# Editing a nanobody against a Streptomyces peptidoglycan-binding domain

The target is a peptidoglycan-binding domain-containing protein from an unclassified Streptomyces.

Target sequence: MTVIPSTSGVSAAGIEAQCSLVRASRDLGHAGMNPGTVDGIFGRNSQNAMREFQRWVNRTFGAGSVAEDGLPGPESWPYLRRFF

Starting nanobody, numbered sequentially along the chain: EVQLVESGGGLVQPGGSLRLSCAASGFTISNYYMAWFRQAPGKEREGVSGIIVRDGTTYYADSVKGRFTISSDNAKNTVYLQMNSLRPEDTAVYYCARLDAGRFGGKPINIEFYWGKGTLVTVSS

Predicted complex (target, then binder):
């Protein structure tokens, strides 16, 4: 997946990203990555969770590895996909 | 070669404490995310705690927060998990892990996990 999820409507990318963040929260032991409900709508809670994941990536693998914008783009999807 | 060797597991009564150690060789832990995972019989492996060794930032699963403490000793190239107020549900094999970015041509393509052999912790009255 390389598509940025819709922030206002249901999307397949939104569901995939939310599911991956739930699994990342569990596997990494980082509750801040949990977006809450997996409903396909990549709203504020999902974006906050995604930003926590992006911060973790940058702190772990080097500053500037991904944008910390709360949206899974082409740079973030490879890391997030590990948890899908 | 990368090796992670866990030790310190054993049998302990509820409310007790154990300290796990993860001795690393073949790399310097100061550049990595080091983590403890656990797997109880019939369950998926789950993250317990992690540390970004470079800056000391720590993460904890909600189920262990306040009871477990992760730390590192860079001089000994070792990561620790101090487990206090142990409960029967903490019974599991505990694994040390190093997480690294899998790269091809300098670009990240996944996250790579390097696992230790595990150490058994049993919490039973």
């Amino acid at each position: 997946m390389t598509v940025i999820p819709s922030t206002s409507g249901v999307s397949a990318a939104g569901i995939e990203a939310q599911c991956s963040l739930v699994r990342a929260s569990r596997d990494l032991g980082h509750a801040g990555m949990n977006p809450g409900t997996v409903d396909g709508i990549f709203g504020r809670n999902s974006q906050n969770a995604m930003r926590e994941f992006q911060r973790w990536v940058n702190r772990t693998f080097g500053a500037g590895s991904v944008a910390e914008d709360g949206l899974p783009g082409p740079e973030s999807w490879p890391y997030l996909r590990r948890f899908f | 070669e990368v090796q992670l060797v866990e030790s310190g597991g054993g049998l302990v009564q509820p409310g007790g404490s154990l300290r796990l150690s993860c001795a690393a060789s073949g790399f310097t832990i100061s550049n990595y995310y080091m983590a403890w995972f656990r797997q109880a019989p019939g369950k998926e492996r789950e993250g317990v705690s992690g540390i970004i060794v470079r800056d000391g930032t720590t993460y904890y699963a909600d189920s262990v927060k306040g009871r477990f403490t992760i730390s590192s000793d860079n001089a000994k190239n070792t990561v620790y998990l101090q487990m206090n107020s142990l409960r029967p549900e903490d019974t599991a094999v505990y694994y040390c892990a190093r997480l690294d970015a899998g790269r091809f041509g300098g670009k990240p393509i996944n996250i790579e996990f390097y696992w230790g052999k595990g150490t058994l912790v049993t919490v039973s009255s």

All structures and outcomes here come from computer prediction, and none has been measured in an experiment.

## E112R

The binder's Glu112, in CDR3, has no steady contact with the target. What happens when its charge is reversed with arginine?

Result: A predicted gain, and this variant becomes the current lead. Arg112 has no steady partner either, and neighboring Ile111 loses a backbone hydrogen bond to target Arg82, so the contacts do not explain the improvement.

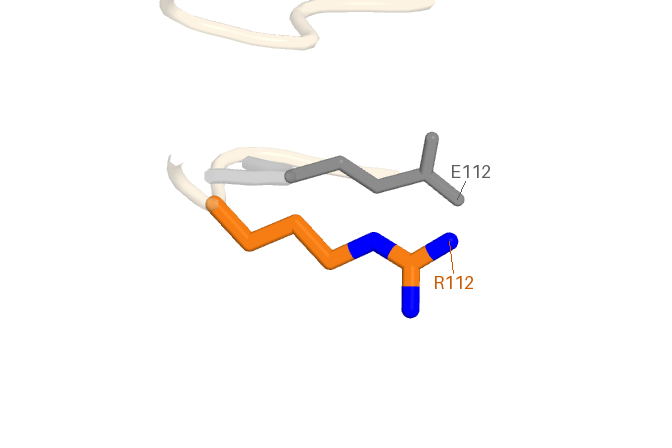
E112R with the old binder laid onto the new pose, the old side chain gray and the new one orange; target residues, blue in these close-ups, are too distant to appear. The close-ups each come from a single predicted structure, whose polar contacts are dashed; the description keeps to bonds found in a majority of the models.

## G102R

Gly102 in CDR3 only grazes target Phe61. How does a long, charged arginine fare here?

Result: The calculation disfavors it. Arg102 finds no steady partner, and contacts shift elsewhere: binder Tyr33 trades target Leu28 for Thr60, binder Ile111 picks up target Trp56 and Tyr79, and binder Tyr60 and Asp62 lose target Ala31. The loop may depend on glycine's small size or backbone freedom.

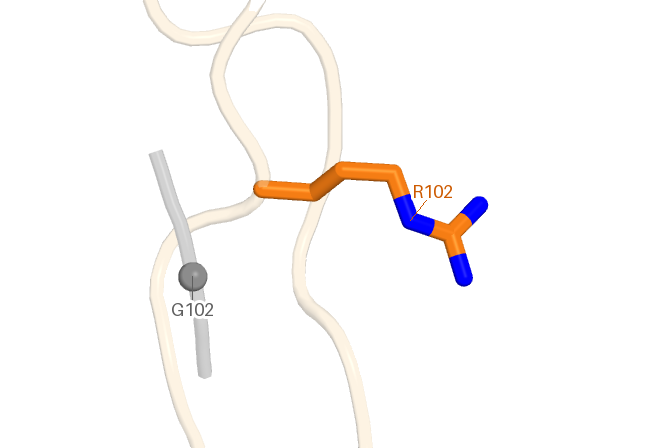
G102R, with no target residue near enough to draw.

## A101S

Ala101 in CDR3 rests against target Phe61. What does adding a hydroxyl do?

Result: A predicted loss. Ser101 still touches Phe61, but a polar group is probably a poorer match for that aromatic face.

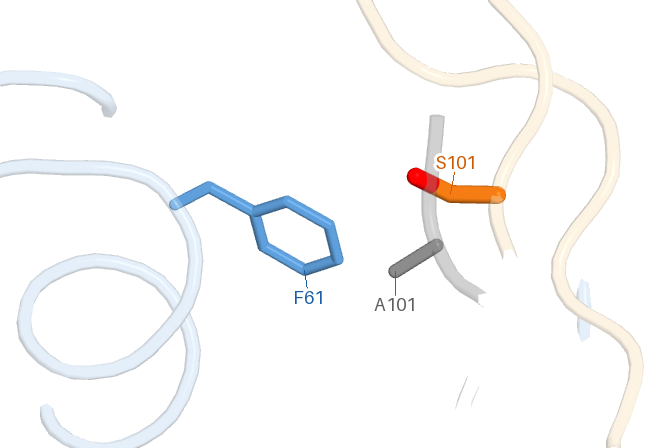
A101S beside target Phe61.

## I52R

Ile52 in CDR2 lies against target Arg59. Does a second arginine suit this spot?

Result: The predicted loss is large, and the model cannot place the binder reliably. Isoleucine can cover the hydrocarbon part of Arg59, whereas arginine probably brings crowding and charge repulsion.

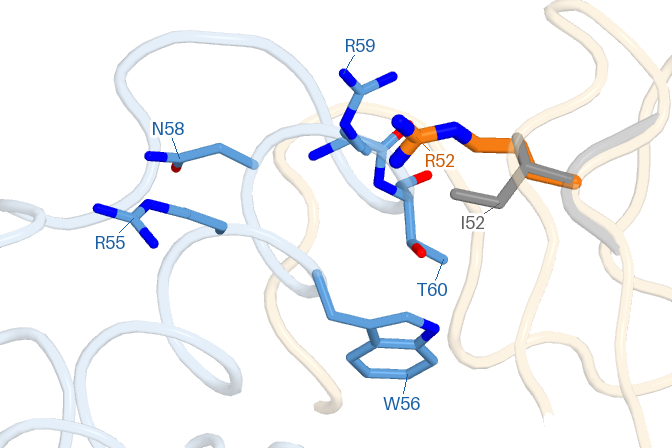
The I52R variant laid onto the earlier design's pose, with target Arg55, Trp56, Asn58, Arg59 and Thr60.

## N110E

Asn110 in CDR3 brushes target Arg82. What comes of placing a negative charge there?

Result: The prediction is about unchanged, so the current lead stays. Glu110 remains at the fringe of Arg82 and forms no salt bridge.

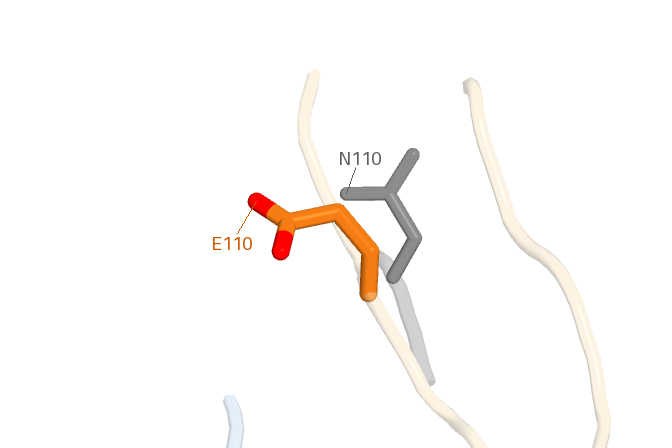
N110E, with no target residue within drawing range.

## G102F

Binder Gly102 makes only glancing contact with target Phe61. How does an aromatic ring compare?

Result: The calculation strongly disfavors it, and no dependable pose emerges. Since arginine also loses here, the likely problem is bulk or lost backbone freedom rather than charge.

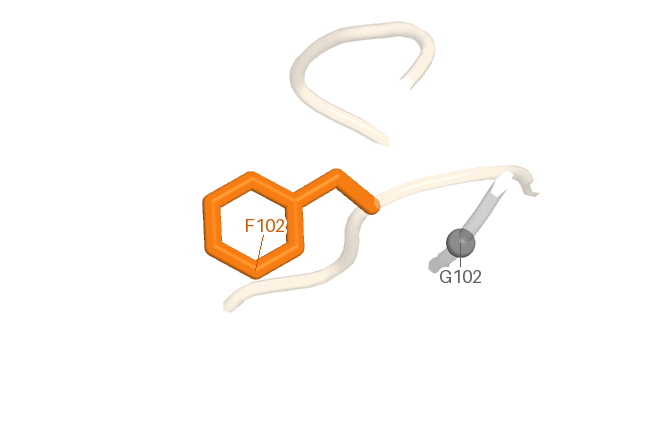
G102F, with no target residue close enough to show.

## I111V

In the current lead, Ile111 of CDR3 sits against target Arg82 and Phe83. What if it is one carbon shorter?

Result: A predicted loss, with the binder's placement now uncertain. Valine may be too short to fill the space against these residues.

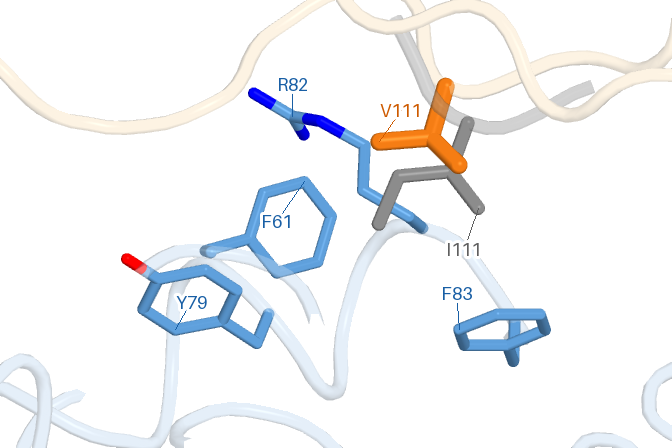
I111V among target Phe61, Tyr79, Arg82 and Phe83.

## F113W

Phe113 in CDR3 contacts target Leu28 in the current lead. What does the larger ring system of tryptophan do?

Result: This variant is favored by the calculation and becomes the current lead, keeping Arg112. Trp113 meets the same Leu28, plausibly covering more of its nonpolar surface.

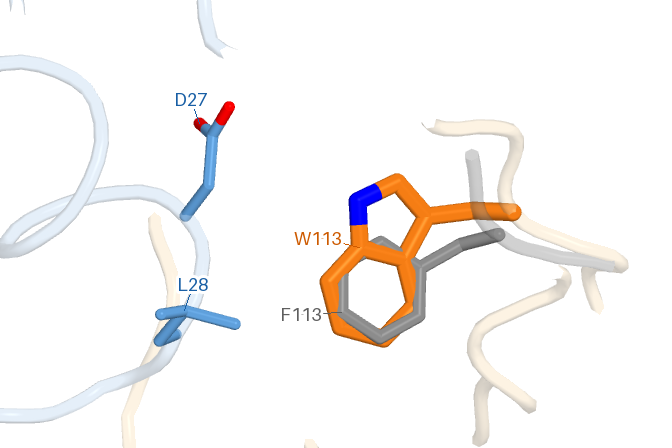
F113W next to target Asp27 and Leu28.

## L99M

Leu99 in CDR3 leans on target Trp56. How does flexible, unbranched methionine compare?

Result: No clear change is predicted, and the edit is not kept. Met99 holds the Trp56 contact, suggesting that either nonpolar side chain serves. Elsewhere, binder Thr57 gains target Arg59, while binder Arg103 loses hydrogen bonds to target Phe61 and Ser65, and binder Pro108 loses target Pro78.

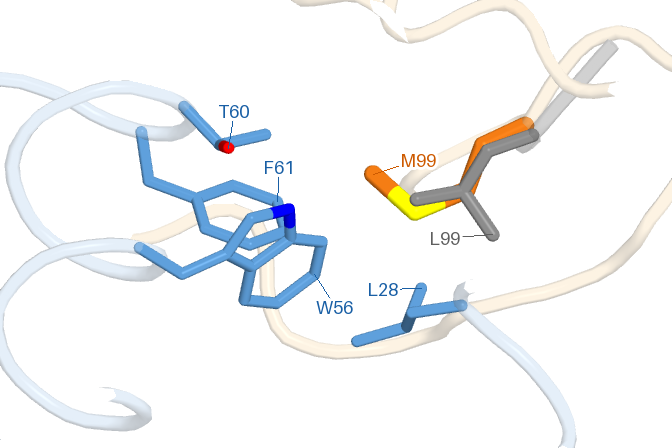
L99M with target Leu28, Trp56, Thr60 and Phe61.

## I111L

Binder Ile111 touches target Arg82 and Phe83. Does it matter if the side chain keeps its size but branches farther from the backbone?

Result: It brings a predicted gain, and Leu111 joins the current lead. Leucine keeps both contacts and also reaches target Phe61, so its shape probably fits better. Binder Glu46 gains target Arg26, while binder Arg103 loses its hold on target Phe61 and Ser65.

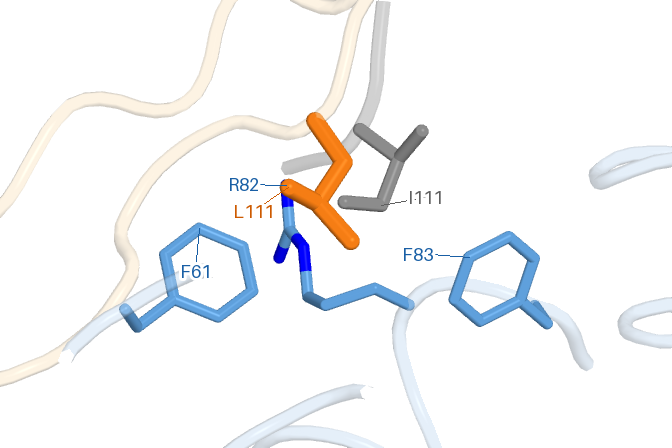
I111L among target Phe61, Arg82 and Phe83.

## R103K

Arg103 in CDR3 now only skims target Phe61 and Tyr79. What does lysine, with the same charge, change?

Result: The calculation rates the two about equally, so arginine stays. Lys103 lies against both rings and hydrogen bonds to target Ser65. Binder Pro108 regains target Pro78, while binder Glu46 loses target Arg26. Extra contacts at one position need not improve the whole design.

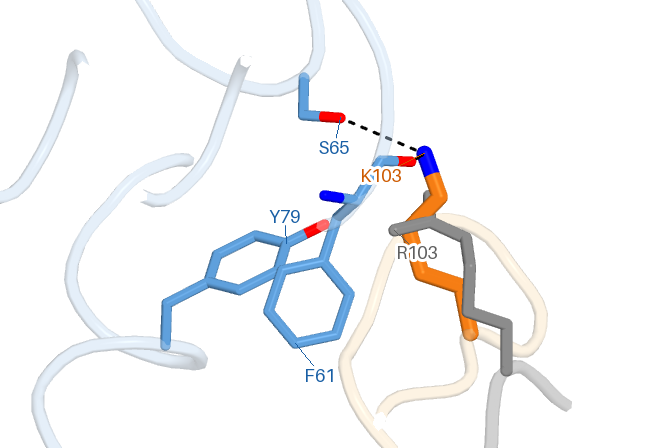
R103K with target Phe61, Ser65 and Tyr79.

## L99D

Binder Leu99 rests on target Trp56. What happens with a short, acidic aspartate?

Result: A large predicted loss, with no trustworthy pose. Methionine is tolerated here, so the likely cost is replacing nonpolar contact with a charge that prefers water.

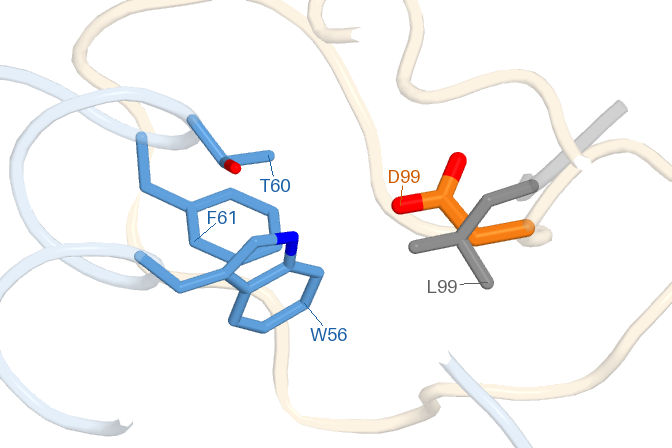
L99D near target Trp56, Thr60 and Phe61.

## Y33R

Tyr33 in CDR1 contacts target Leu28 and Trp56 and hydrogen bonds to the Leu28 backbone. Can arginine, also a hydrogen bond donor, take its place?

Result: The variant is heavily disfavored by the calculation, which finds no convincing arrangement. A flexible, charged chain probably cannot reproduce a rigid ring with a precisely placed hydroxyl.

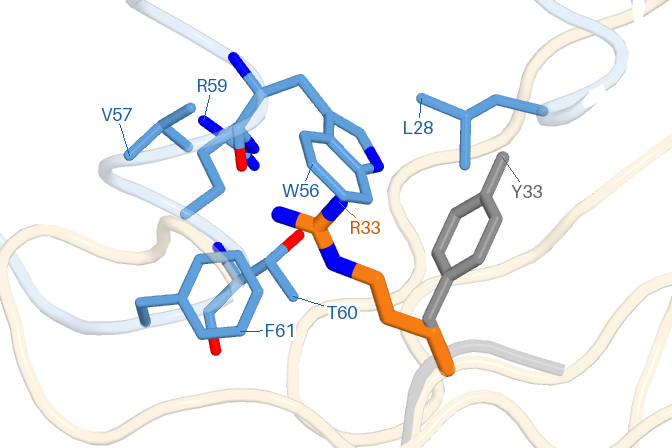
The Y33R variant laid onto the earlier design's pose, with target Leu28, Trp56, Val57, Arg59, Thr60 and Phe61.

## L111P

Binder Leu111 touches target Phe61, Arg82 and Phe83. How does the compact ring of proline fare?

Result: The calculation disfavors it. Pro111 keeps Arg82 and Phe83 but misses Phe61, even as binder Arg103 and Pro108 gain contacts with target Ser65 and Pro78, respectively. Shorter reach is a likely cause, and proline may also constrain the loop.

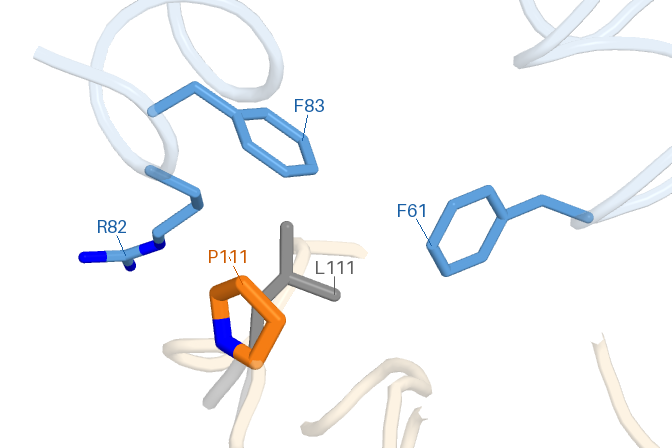
L111P beside target Phe61, Arg82 and Phe83.

## Y33F

Binder Tyr33 sets its ring against target Leu28 and Trp56 and hydrogen bonds to the Leu28 backbone. What if only the hydroxyl is removed?

Result: The predicted loss is large, and the pose becomes unreliable. This edit isolates the hydroxyl, suggesting that its hydrogen bond helps anchor the binder and that a ring alone is insufficient.

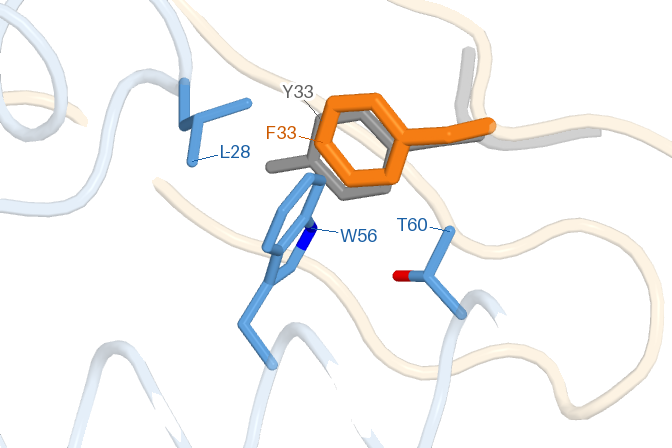
Y33F with target Leu28, Trp56 and Thr60.

## L111V

Binder Leu111 spans target Phe61, Arg82 and Phe83. How does valine perform in this background, which now includes Trp113?

Result: A predicted loss. Val111 retains Arg82 and Phe83 but not Phe61. Binder Arg103 and Pro108 gain the same contacts as with proline, and binder Arg54 loses its hydrogen bond to the target Arg59 backbone. Valine trails both isoleucine and leucine, consistent with a need for length.

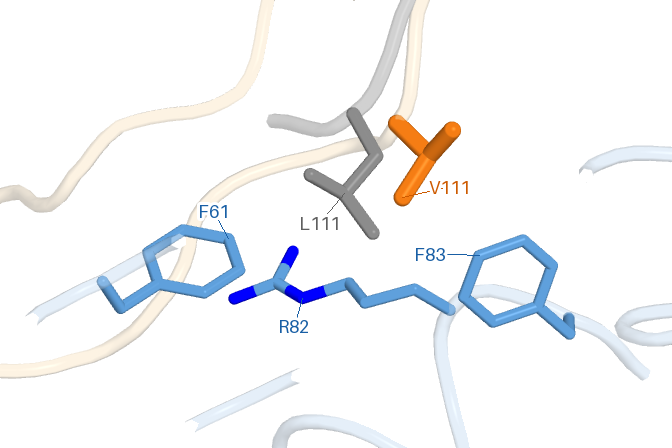
L111V against target Phe61, Arg82 and Phe83.

## A101L

Binder Ala101 touches target Phe61 with its lone methyl group. What does a larger nonpolar side chain do?

Result: The calculation favors it, making this variant the current lead. Leu101 contacts target Tyr79 as well as Phe61, and binder Pro108 gains target Pro78. Together with the loss for serine, this suggests an aromatic patch that rewards nonpolar coverage.

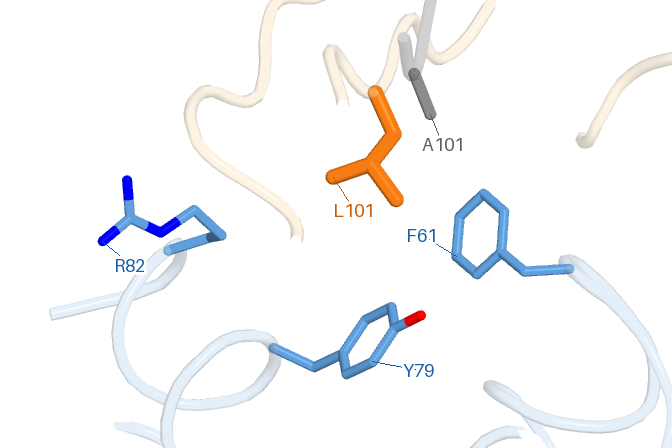
A101L with target Phe61, Tyr79 and Arg82.

## W113N

Binder Trp113 covers target Leu28. How does a small, polar asparagine compare?

Result: A large predicted loss, leaving the binder without a well-defined position. The order of tryptophan, then phenylalanine, then asparagine suggests that broad nonpolar surface matters here.

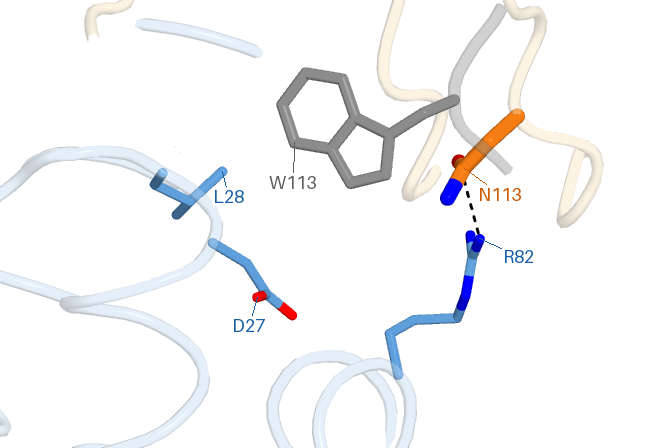
W113N near target Asp27, Leu28 and Arg82.

## The final design and what the target wants

The best design carries A101L, I111L, E112R and F113W, all in CDR3. The calculation favors it by a wide margin over the start and is confident in its modelled interface.

Final sequence: EVQLVESGGGLVQPGGSLRLSCAASGFTISNYYMAWFRQAPGKEREGVSGIIVRDGTTYYADSVKGRFTISSDNAKNTVYLQMNSLRPEDTAVYYCARLDLGRFGGKPINLRWYWGKGTLVTVSS

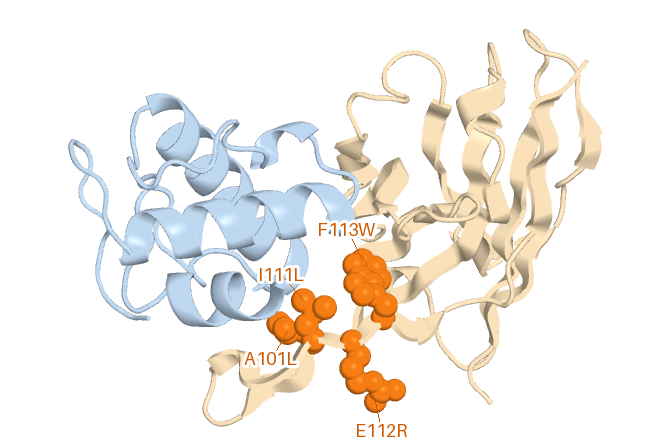
The final complex, with the target pale blue, the binder pale orange and the side chains that differ from the start as orange spheres.

The predictions favor nonpolar side chains over the target's helical surface. In the binder, that means leucine or methionine at 99 against target Trp56, leucine at 101 against target Phe61 and Tyr79, and tryptophan at 113 against target Leu28. Leucine is preferred at 111, against target Arg82 and Phe83, although its Phe61 contact does not persist in the final model.

The calculation also favors keeping binder Tyr33, with its hydrogen bond to the target Leu28 backbone, along with Ile52 against target Arg59 and glycine at 102. Arginine is preferred to glutamate at binder position 112 for reasons the contacts do not reveal, while the edits tried at 103 and 110 make little difference.

Other modelled contacts go untested. They include salt bridges from binder Glu44 and Asp55 to target Arg26 and Arg59, respectively, and backbone hydrogen bonds from the framework to target Arg26, Gly29 and Ala31.

In the binder, the predictions argue against polar or charged replacements at 52, 99, 101 and 113, bulk at 102, shorter side chains at 111, and losing the tyrosine hydroxyl at 33.